Nanobody variants against a putative pterin-4-alpha-carbinolamine dehydratase

The nanobody covers a patch of its target, a putative pterin-4-alpha-carbinolamine dehydratase, made up of one face of a helix, an acid-rich strand and the neighbouring loops. Structures and changes in binding alike are computed predictions, and none has been confirmed by experiment.

Target sequence: MTGLNNEKCEACRRDSPSVTEAEVAELKPQIPDWGLTDENGIPKLNRVFKFKDFQLAMDFTNRLGELAEEQGHHPRLITEWGRVQVTWWTHKIRNLHRNDFVMAAKSDQIFENIPQE

Starting nanobody: EVQLVESGGGLVQPGGSLRLSCAASGRILSTYGMAWYRQAPGKGRELVAGIVILGYTAYADSVKGRFTISRDNAKNTLYLQMNSLRPEDTAVYYCVAGNITIDDGGEITVGDIAYWGQGTLVTVSS

Here is the predicted structure of the unmutated complex.
Amino acid sequence: MTGLNNEKCEACRRDSPSVTEAEVAELKPQIPDWGLTDENGIPKLNRVFKFKDFQLAMDFTNRLGELAEEQGHHPRLITEWGRVQVTWWTHKIRNLHRNDFVMAAKSDQIFENIPQE
Amino acid sequence: EVQLVESGGGLVQPGGSLRLSCAASGRILSTYGMAWYRQAPGKGRELVAGIVILGYTAYADSVKGRFTISRDNAKNTLYLQMNSLRPEDTAVYYCVAGNITIDDGGEITVGDIAYWGQGTLVTVSS
């Protein structure tokens, strides 16, 4: 399926399976600008988005917040002048789920839609 | 008790190959990201390669294309395959378990390190 950014998040329970290594190998190339970090044993997706000022950073943050509410899946957001650090993982399973890759792709799409000029 | 044990070091000619092994105890490989560090004589420790919990890998520029990090979770073993070895690869090689990050620029960093191995010596003699 092309377009992770068009996929809807699915319901996730505490016993939902995390992504496998094979799934990561398939999904990560679709979000090439995202890093992978093991924070205290919890795999997470991380990307820093850069902007020319704080207002654009806040606009991006608010659009991500709306997306998170709509999809029922929520990130860590750190907003500073000119940058927003976005971190996706699935809290219930303390790991990555396919939803995290879906949301990473949607985050990229929101960024591409923000006028930088 | 010892948690990480390296083996496979030795003397090798330039251009040669070695495979290092790191036997891990318990659930280290499923709990932590893993990395290889090296320390050449008179130098500080240098990060060589890393693998995050979910299997994605990254390498220092100095070894890219020559070294391959891998693991076998069933055997509880981390590996470093070293090809096209050069004298500057001479070092004590350490296996570590910890918080591995491959950042959004593709660079490896290691946060908190939970376990260090004892090291295995690799000598590349010209």

Residues are numbered sequentially along each chain, not by an antibody scheme. Every edit is to the binder, and each round is built on and compared with the best design so far.

Round 1. Binder Asn99, in CDR3, rests against target Asp38 and hydrogen-bonds to the backbone of Asn40 and Gly41. Does N99D improve predicted binding? Result: Yes, a large improvement, and the edit is kept. Asp99 retains those contacts and adds one with target Glu39. The contacts do not readily explain so large a gain for an acid among acids.

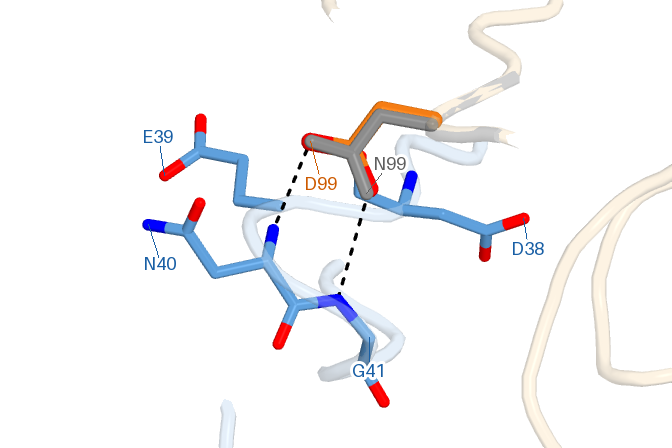
N99D beside target Asp38 to Gly41, with the old side chain gray, the new one orange and target residues blue. Only one of the repeated predictions is pictured each time, with dashes for its possible hydrogen bonds; the text counts only contacts that most of the models share.

Round 2. In CDR2, binder Leu54 nestles against target Val24, Pro43 and Leu96, while Gly55 grazes target Glu21. If L54I+G55D were made, would binding suffer? Result: Yes, predicted binding suffers badly, and the pair is dropped. No reliable bound arrangement emerges. Isoleucine may fit poorly, or aspartate may crowd and repel Glu21; the effects cannot be separated.

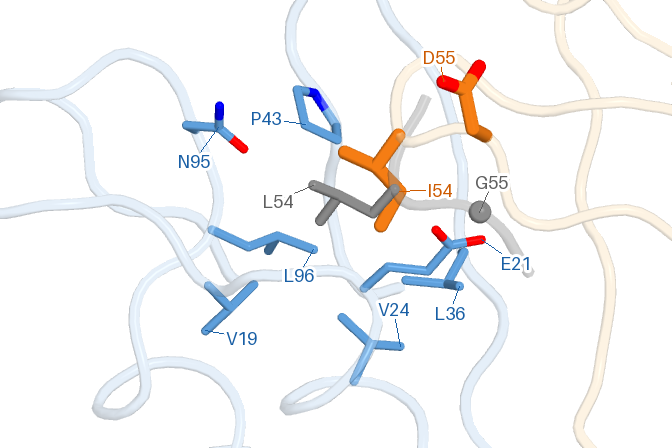
L54I+G55D near target Glu21, Val24, Pro43 and Leu96.

Round 3. Binder Asp103, in CDR3, only brushes target Gly35. Is D103Y harmful or helpful to the complex? Result: Neither; it is predicted to be roughly neutral, and Asp103 stays. Tyrosine lies against target Trp34 and Gly35, and binder Thr101 also reaches Gly35. Binder Asp104 leaves target Asp33 for Pro32 and a salt bridge with Lys28. Extra contacts evidently need not make a better design.

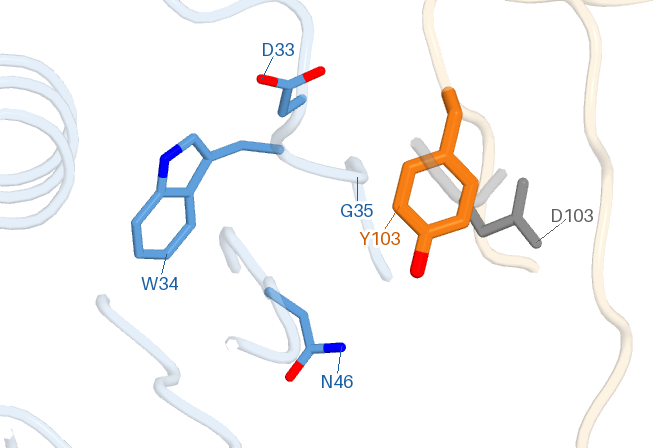
D103Y beside target Asp33, Trp34 and Gly35.

Round 4. Binder Tyr56, in CDR2, leans on target Lys28 and Leu36, while Ile113, in CDR3, has no lasting target contact. How does binding shift, if at all, with Y56W+I113E? Result: It is predicted to shift upward, and both edits are kept. Trp56 holds the old contacts and adds target Ala25 and Pro29, whereas Glu113 finds no steady partner. The larger ring probably covers the helix better, though neither edit is tested alone.

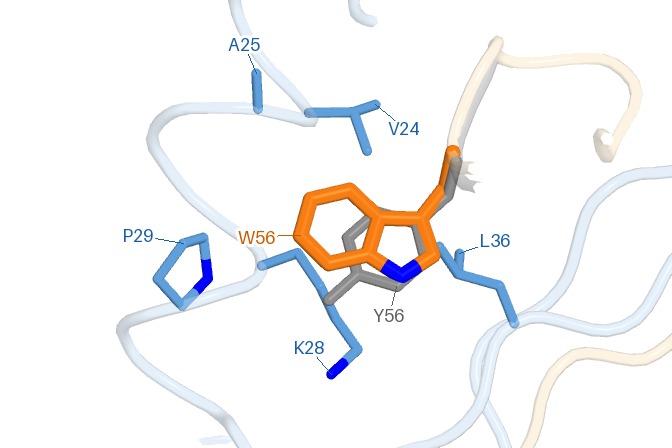
Y56W against target Ala25, Lys28, Pro29 and Leu36.

Round 5. Binder Asp99 contacts target Asp38 to Gly41, and binder Ile100 pairs backbone to backbone with Asp38. In what direction, if any, would D99N+I100R move binding? Result: Downward, by prediction, so neither edit stays. Arg100 preserves the pairing, but Asn99 lacks the bond to Gly41, and binder Asp104 parts from target Asp33. Undoing round 1 could account for the decline, leaving arginine's effect unclear.

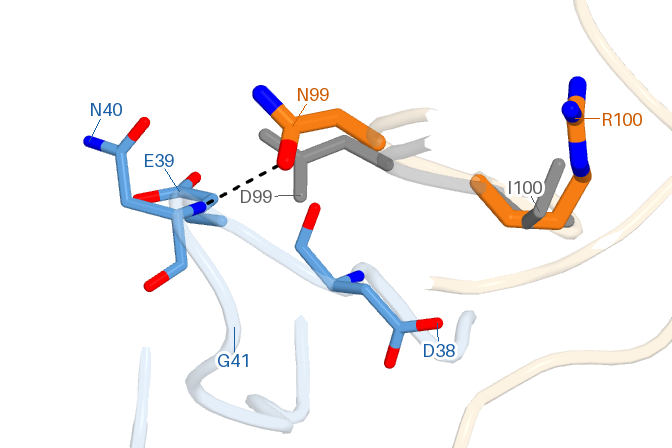
D99N+I100R alongside target Asp38 to Gly41.

Round 6. Binder Gly55 makes only glancing contact with target Glu21. Is G55Y an improvement? Result: No, a large predicted regression, and glycine stays. The binder can no longer be placed with confidence. Perhaps a side chain has no room here, or the loop needs a backbone shape that glycine allows.

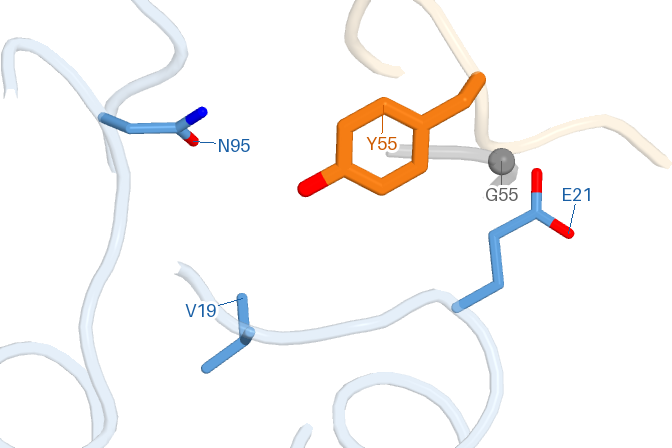
G55Y near target Val19, Glu21 and Asn95.

Round 7. Binder Trp56 covers target Ala25, Lys28, Pro29 and Leu36, and binder Asp99 bonds to the target backbone at Asn40 and Gly41. Would binding suffer with W56E+D99N? Result: Yes, modelled binding falls sharply, and both are discarded. Glu56 touches only Leu36, while Asn99 trades the Gly41 bond for another to Asn40. Uncovering the helix and losing Asp99 probably both contribute.

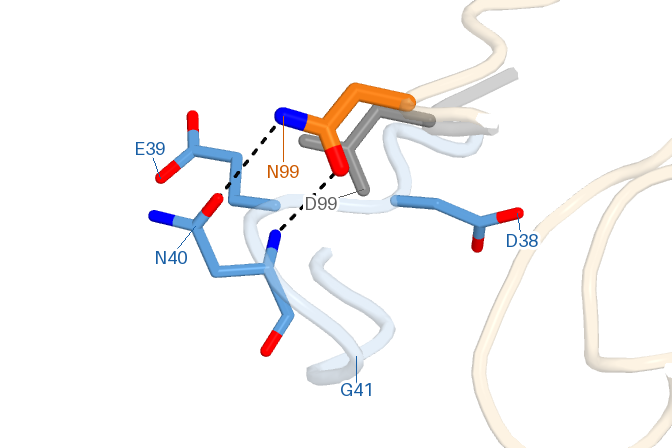
D99N beside target Asp38 to Gly41.

Round 8. Binder Gly55 lies between Leu54 and Trp56, just reaching target Glu21. Is G55L harmful or helpful? Result: Very harmful in the prediction, and it is not kept. No dependable pose is found. Leucine fares like tyrosine, suggesting that the trouble is bulk or backbone shape rather than a particular side-chain chemistry.

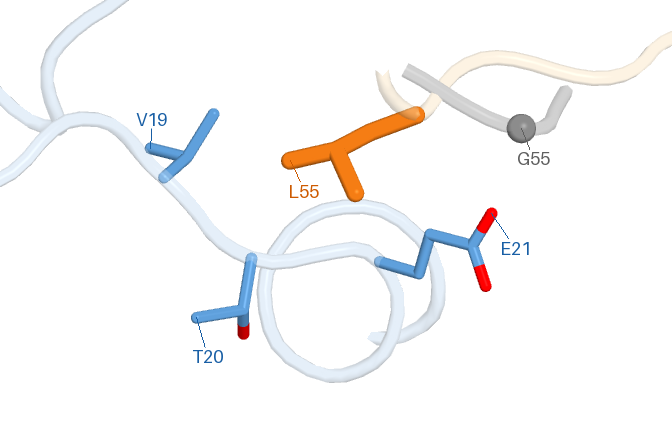
G55L near target Val19, Thr20 and Glu21.

Round 9. Binder Asp99 sits against target Asp38 and Glu39 and hydrogen-bonds to the following loop. How does binding shift, if at all, with D99L? Result: Predicted binding shifts far downward, so Asp99 remains. The bound structure becomes uncertain. A branched, wholly nonpolar side chain may be a poor match for this polar turn.

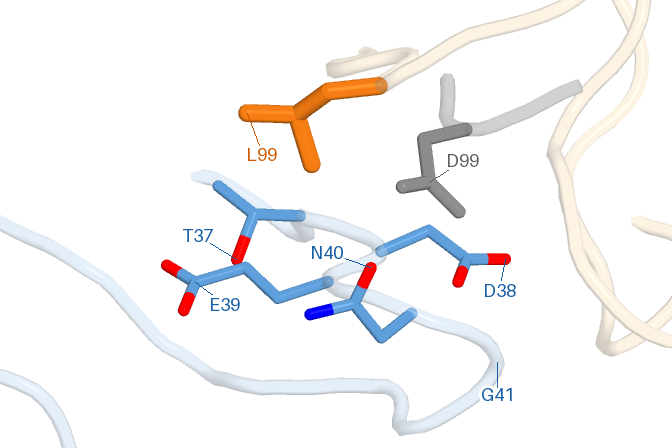
D99L alongside target Thr37 to Gly41.

Round 10. Binder Ile102, in CDR3, shares a backbone hydrogen bond with target Leu36. Which way, if any, would I102A move binding? Result: Downward, as computed, and isoleucine stays. Ala102 makes the same bond, so the contacts do not explain the loss. Isoleucine's preference for extended backbones may help hold this segment along the target strand.

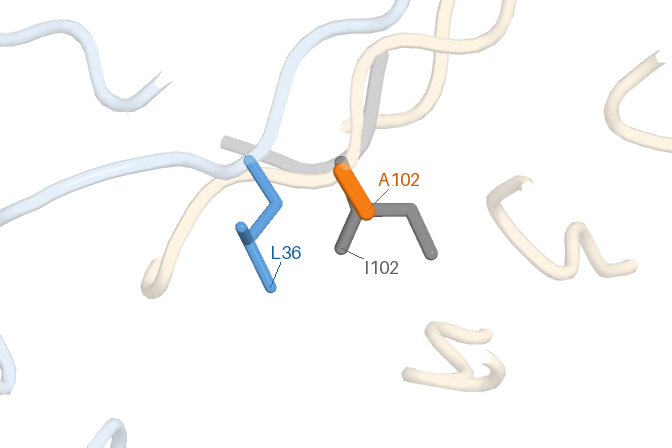
I102A next to target Leu36.

Round 11. Binder Leu54 meets target Val24, Pro43 and Leu96, and binder Trp56 spans the target helix and Leu36. Does L54F+W56G improve binding? Result: No, a severe regression is predicted, and the pair is rejected. No trustworthy placement emerges. Phenylalanine may overfill its site while glycine removes a broad contact, but either could be responsible.

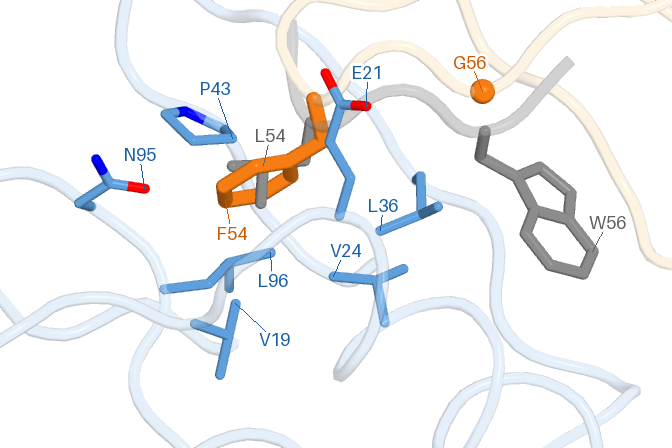
L54F+W56G near target Val24, Leu36, Pro43 and Leu96.

Round 12. Binder Asp104, in CDR3, presses against target Asp33, bringing negative charges together. If D104G were made, would binding suffer? Result: No, binding is actually predicted to improve, and the edit is carried forward. Gly104 merely skims target Pro32 to Gly35. Relief of repulsion is a likely reason, perhaps helped by greater backbone freedom.

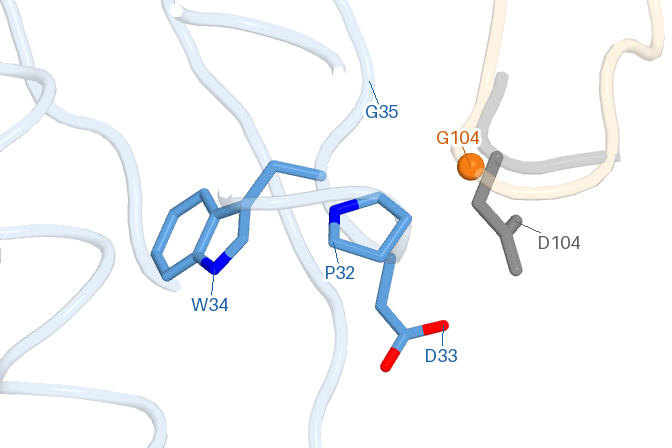
D104G beside target Pro32 to Gly35.

Round 13. Binder Gly33, in CDR1, lightly contacts target Asp38. Is G33N harmful or helpful? Result: It is predicted to be very harmful, and glycine is retained. The complex has no well-defined pose. Several binder residues already surround Asp38, so an added side chain may crowd them.

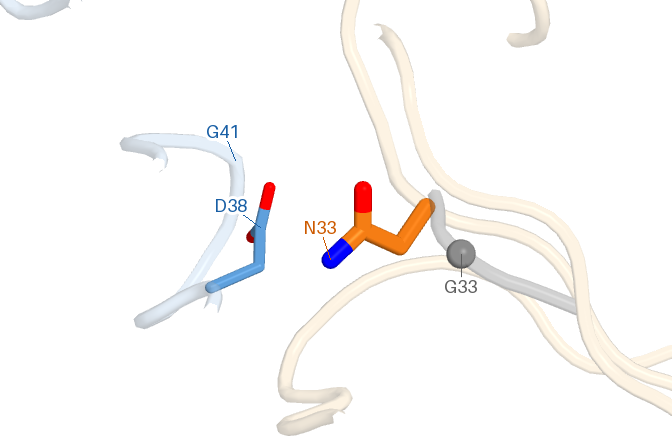
G33N near target Asp38 and Gly41.

Round 14. Binder Asp99 touches target Asp38 and Glu39 and bonds to the backbone of Asn40 and Gly41. Does binding shift with D99Y? Result: Predicted binding hardly shifts, and Asp99 stays. Tyr99 lies against Asp38, Asn40 and Gly41 without those hydrogen bonds. Its flat ring may compensate through packing in a way that leucine cannot.

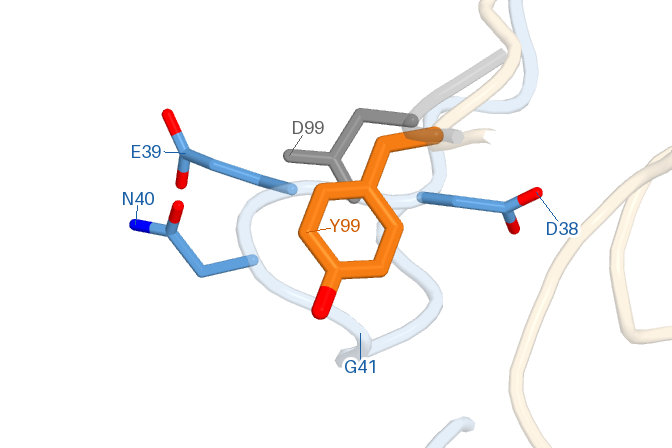
D99Y against target Asp38 to Gly41.

Round 15. Binder Val52, in CDR2, sits on target Leu36 and Asp38, and binder Gly104 skims target Pro32 to Gly35. In what direction, if any, would V52L+G104R move binding? Result: Downward in the prediction, and both are dropped. Leu52 keeps valine's partners and Arg104 forms a salt bridge with target Asp33, but binder Asp99 loses its bond to target Gly41. Leucine's bulk or the loss of glycine's flexibility may outweigh the new charge pair.

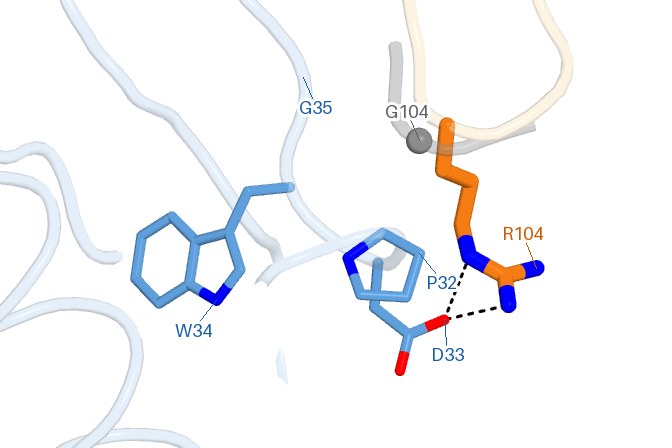
G104R beside target Pro32 to Gly35.

Round 16. Binder Val52 is tucked against target Leu36 and Asp38. Does V52A represent an improvement? Result: No, a large regression in computed binding, so valine remains. Ala52 loses Leu36 and scarcely reaches Asp38, and binder Thr101 loses its hydrogen bond to target Thr37. Valine probably fills a space that also helps seat CDR3.

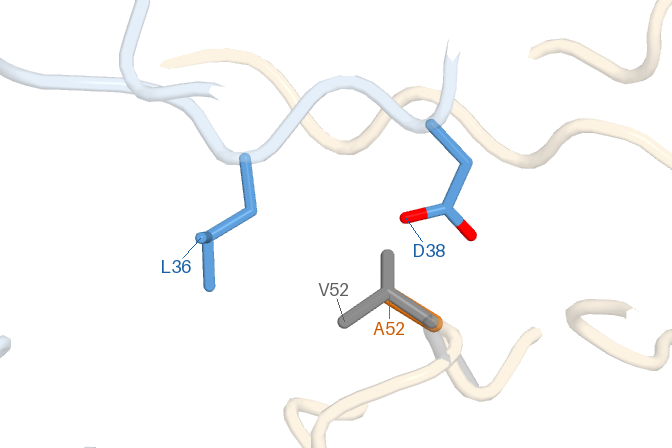
V52A next to target Leu36 and Asp38.

Round 17. Binder Trp56 lies across target Ala25, Lys28, Pro29 and Leu36, while binder Gly104 brushes the target around Asp33. Would binding suffer with W56R+G104F? Result: Yes, it is expected to suffer greatly, and neither edit is kept. Arg56 gains target Val24 but loses Ala25 and Pro29, and puts a positive charge near Lys28. Phe104 rests on Asp33. Repulsion and lost ring packing are plausible causes, though phenylalanine may share the blame.

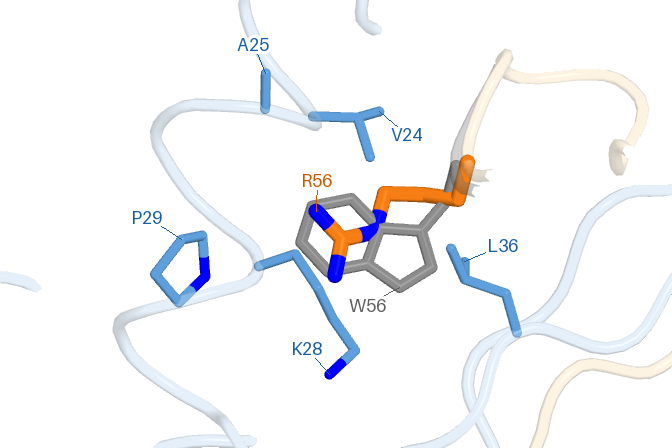
W56R against target Val24, Ala25, Lys28, Pro29 and Leu36.

The best design overall carries Y56W+N99D+D104G+I113E. It is predicted to bind far better than the starting nanobody, and its interface is modelled with confidence.

Final nanobody: EVQLVESGGGLVQPGGSLRLSCAASGRILSTYGMAWYRQAPGKGRELVAGIVILGWTAYADSVKGRFTISRDNAKNTLYLQMNSLRPEDTAVYYCVAGDITIDGGGEITVGDEAYWGQGTLVTVSS

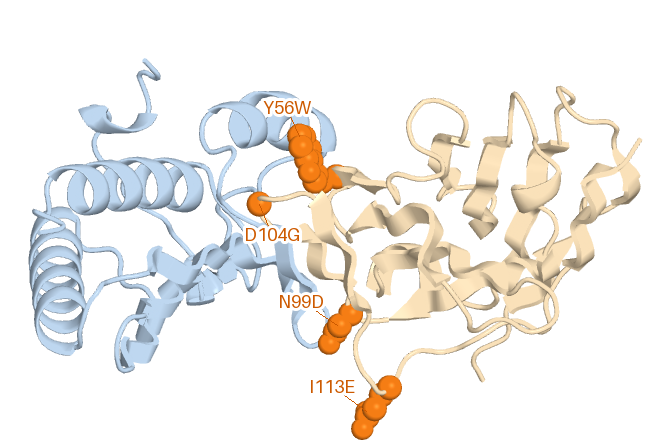
The whole final complex, with the target pale blue, the binder pale orange and the side chains that differ from the start as orange spheres.

What does this target want from a binder? The predictions favor a CDR3 running along the target strand, with binder Ile100 and Ile102 bonded to the backbone of target Asp38 and Leu36, and binder Thr101 bonded to target Thr37. Isoleucine beats alanine at binder position 102. Position 99 does best with aspartate or tyrosine, and much worse with asparagine or leucine. At 104, glycine is preferred to an acid facing target Asp33.

In CDR2, they favor well-fitted hydrophobic side chains: binder Val52 on the target strand, Leu54 against target Val24, Pro43 and Leu96, and a large aromatic, probably tryptophan, at 56 over the helix. Binder Ile53 also contacts target Asp38, Gly41 and Pro43, and framework Arg71 forms a salt bridge with target Glu21, though neither is varied.

The predictions argue against shrinking binder Val52 or replacing binder Gly33 and Gly55 with larger residues. Charged side chains at binder position 56 also look unfavorable, although that evidence comes only from paired edits.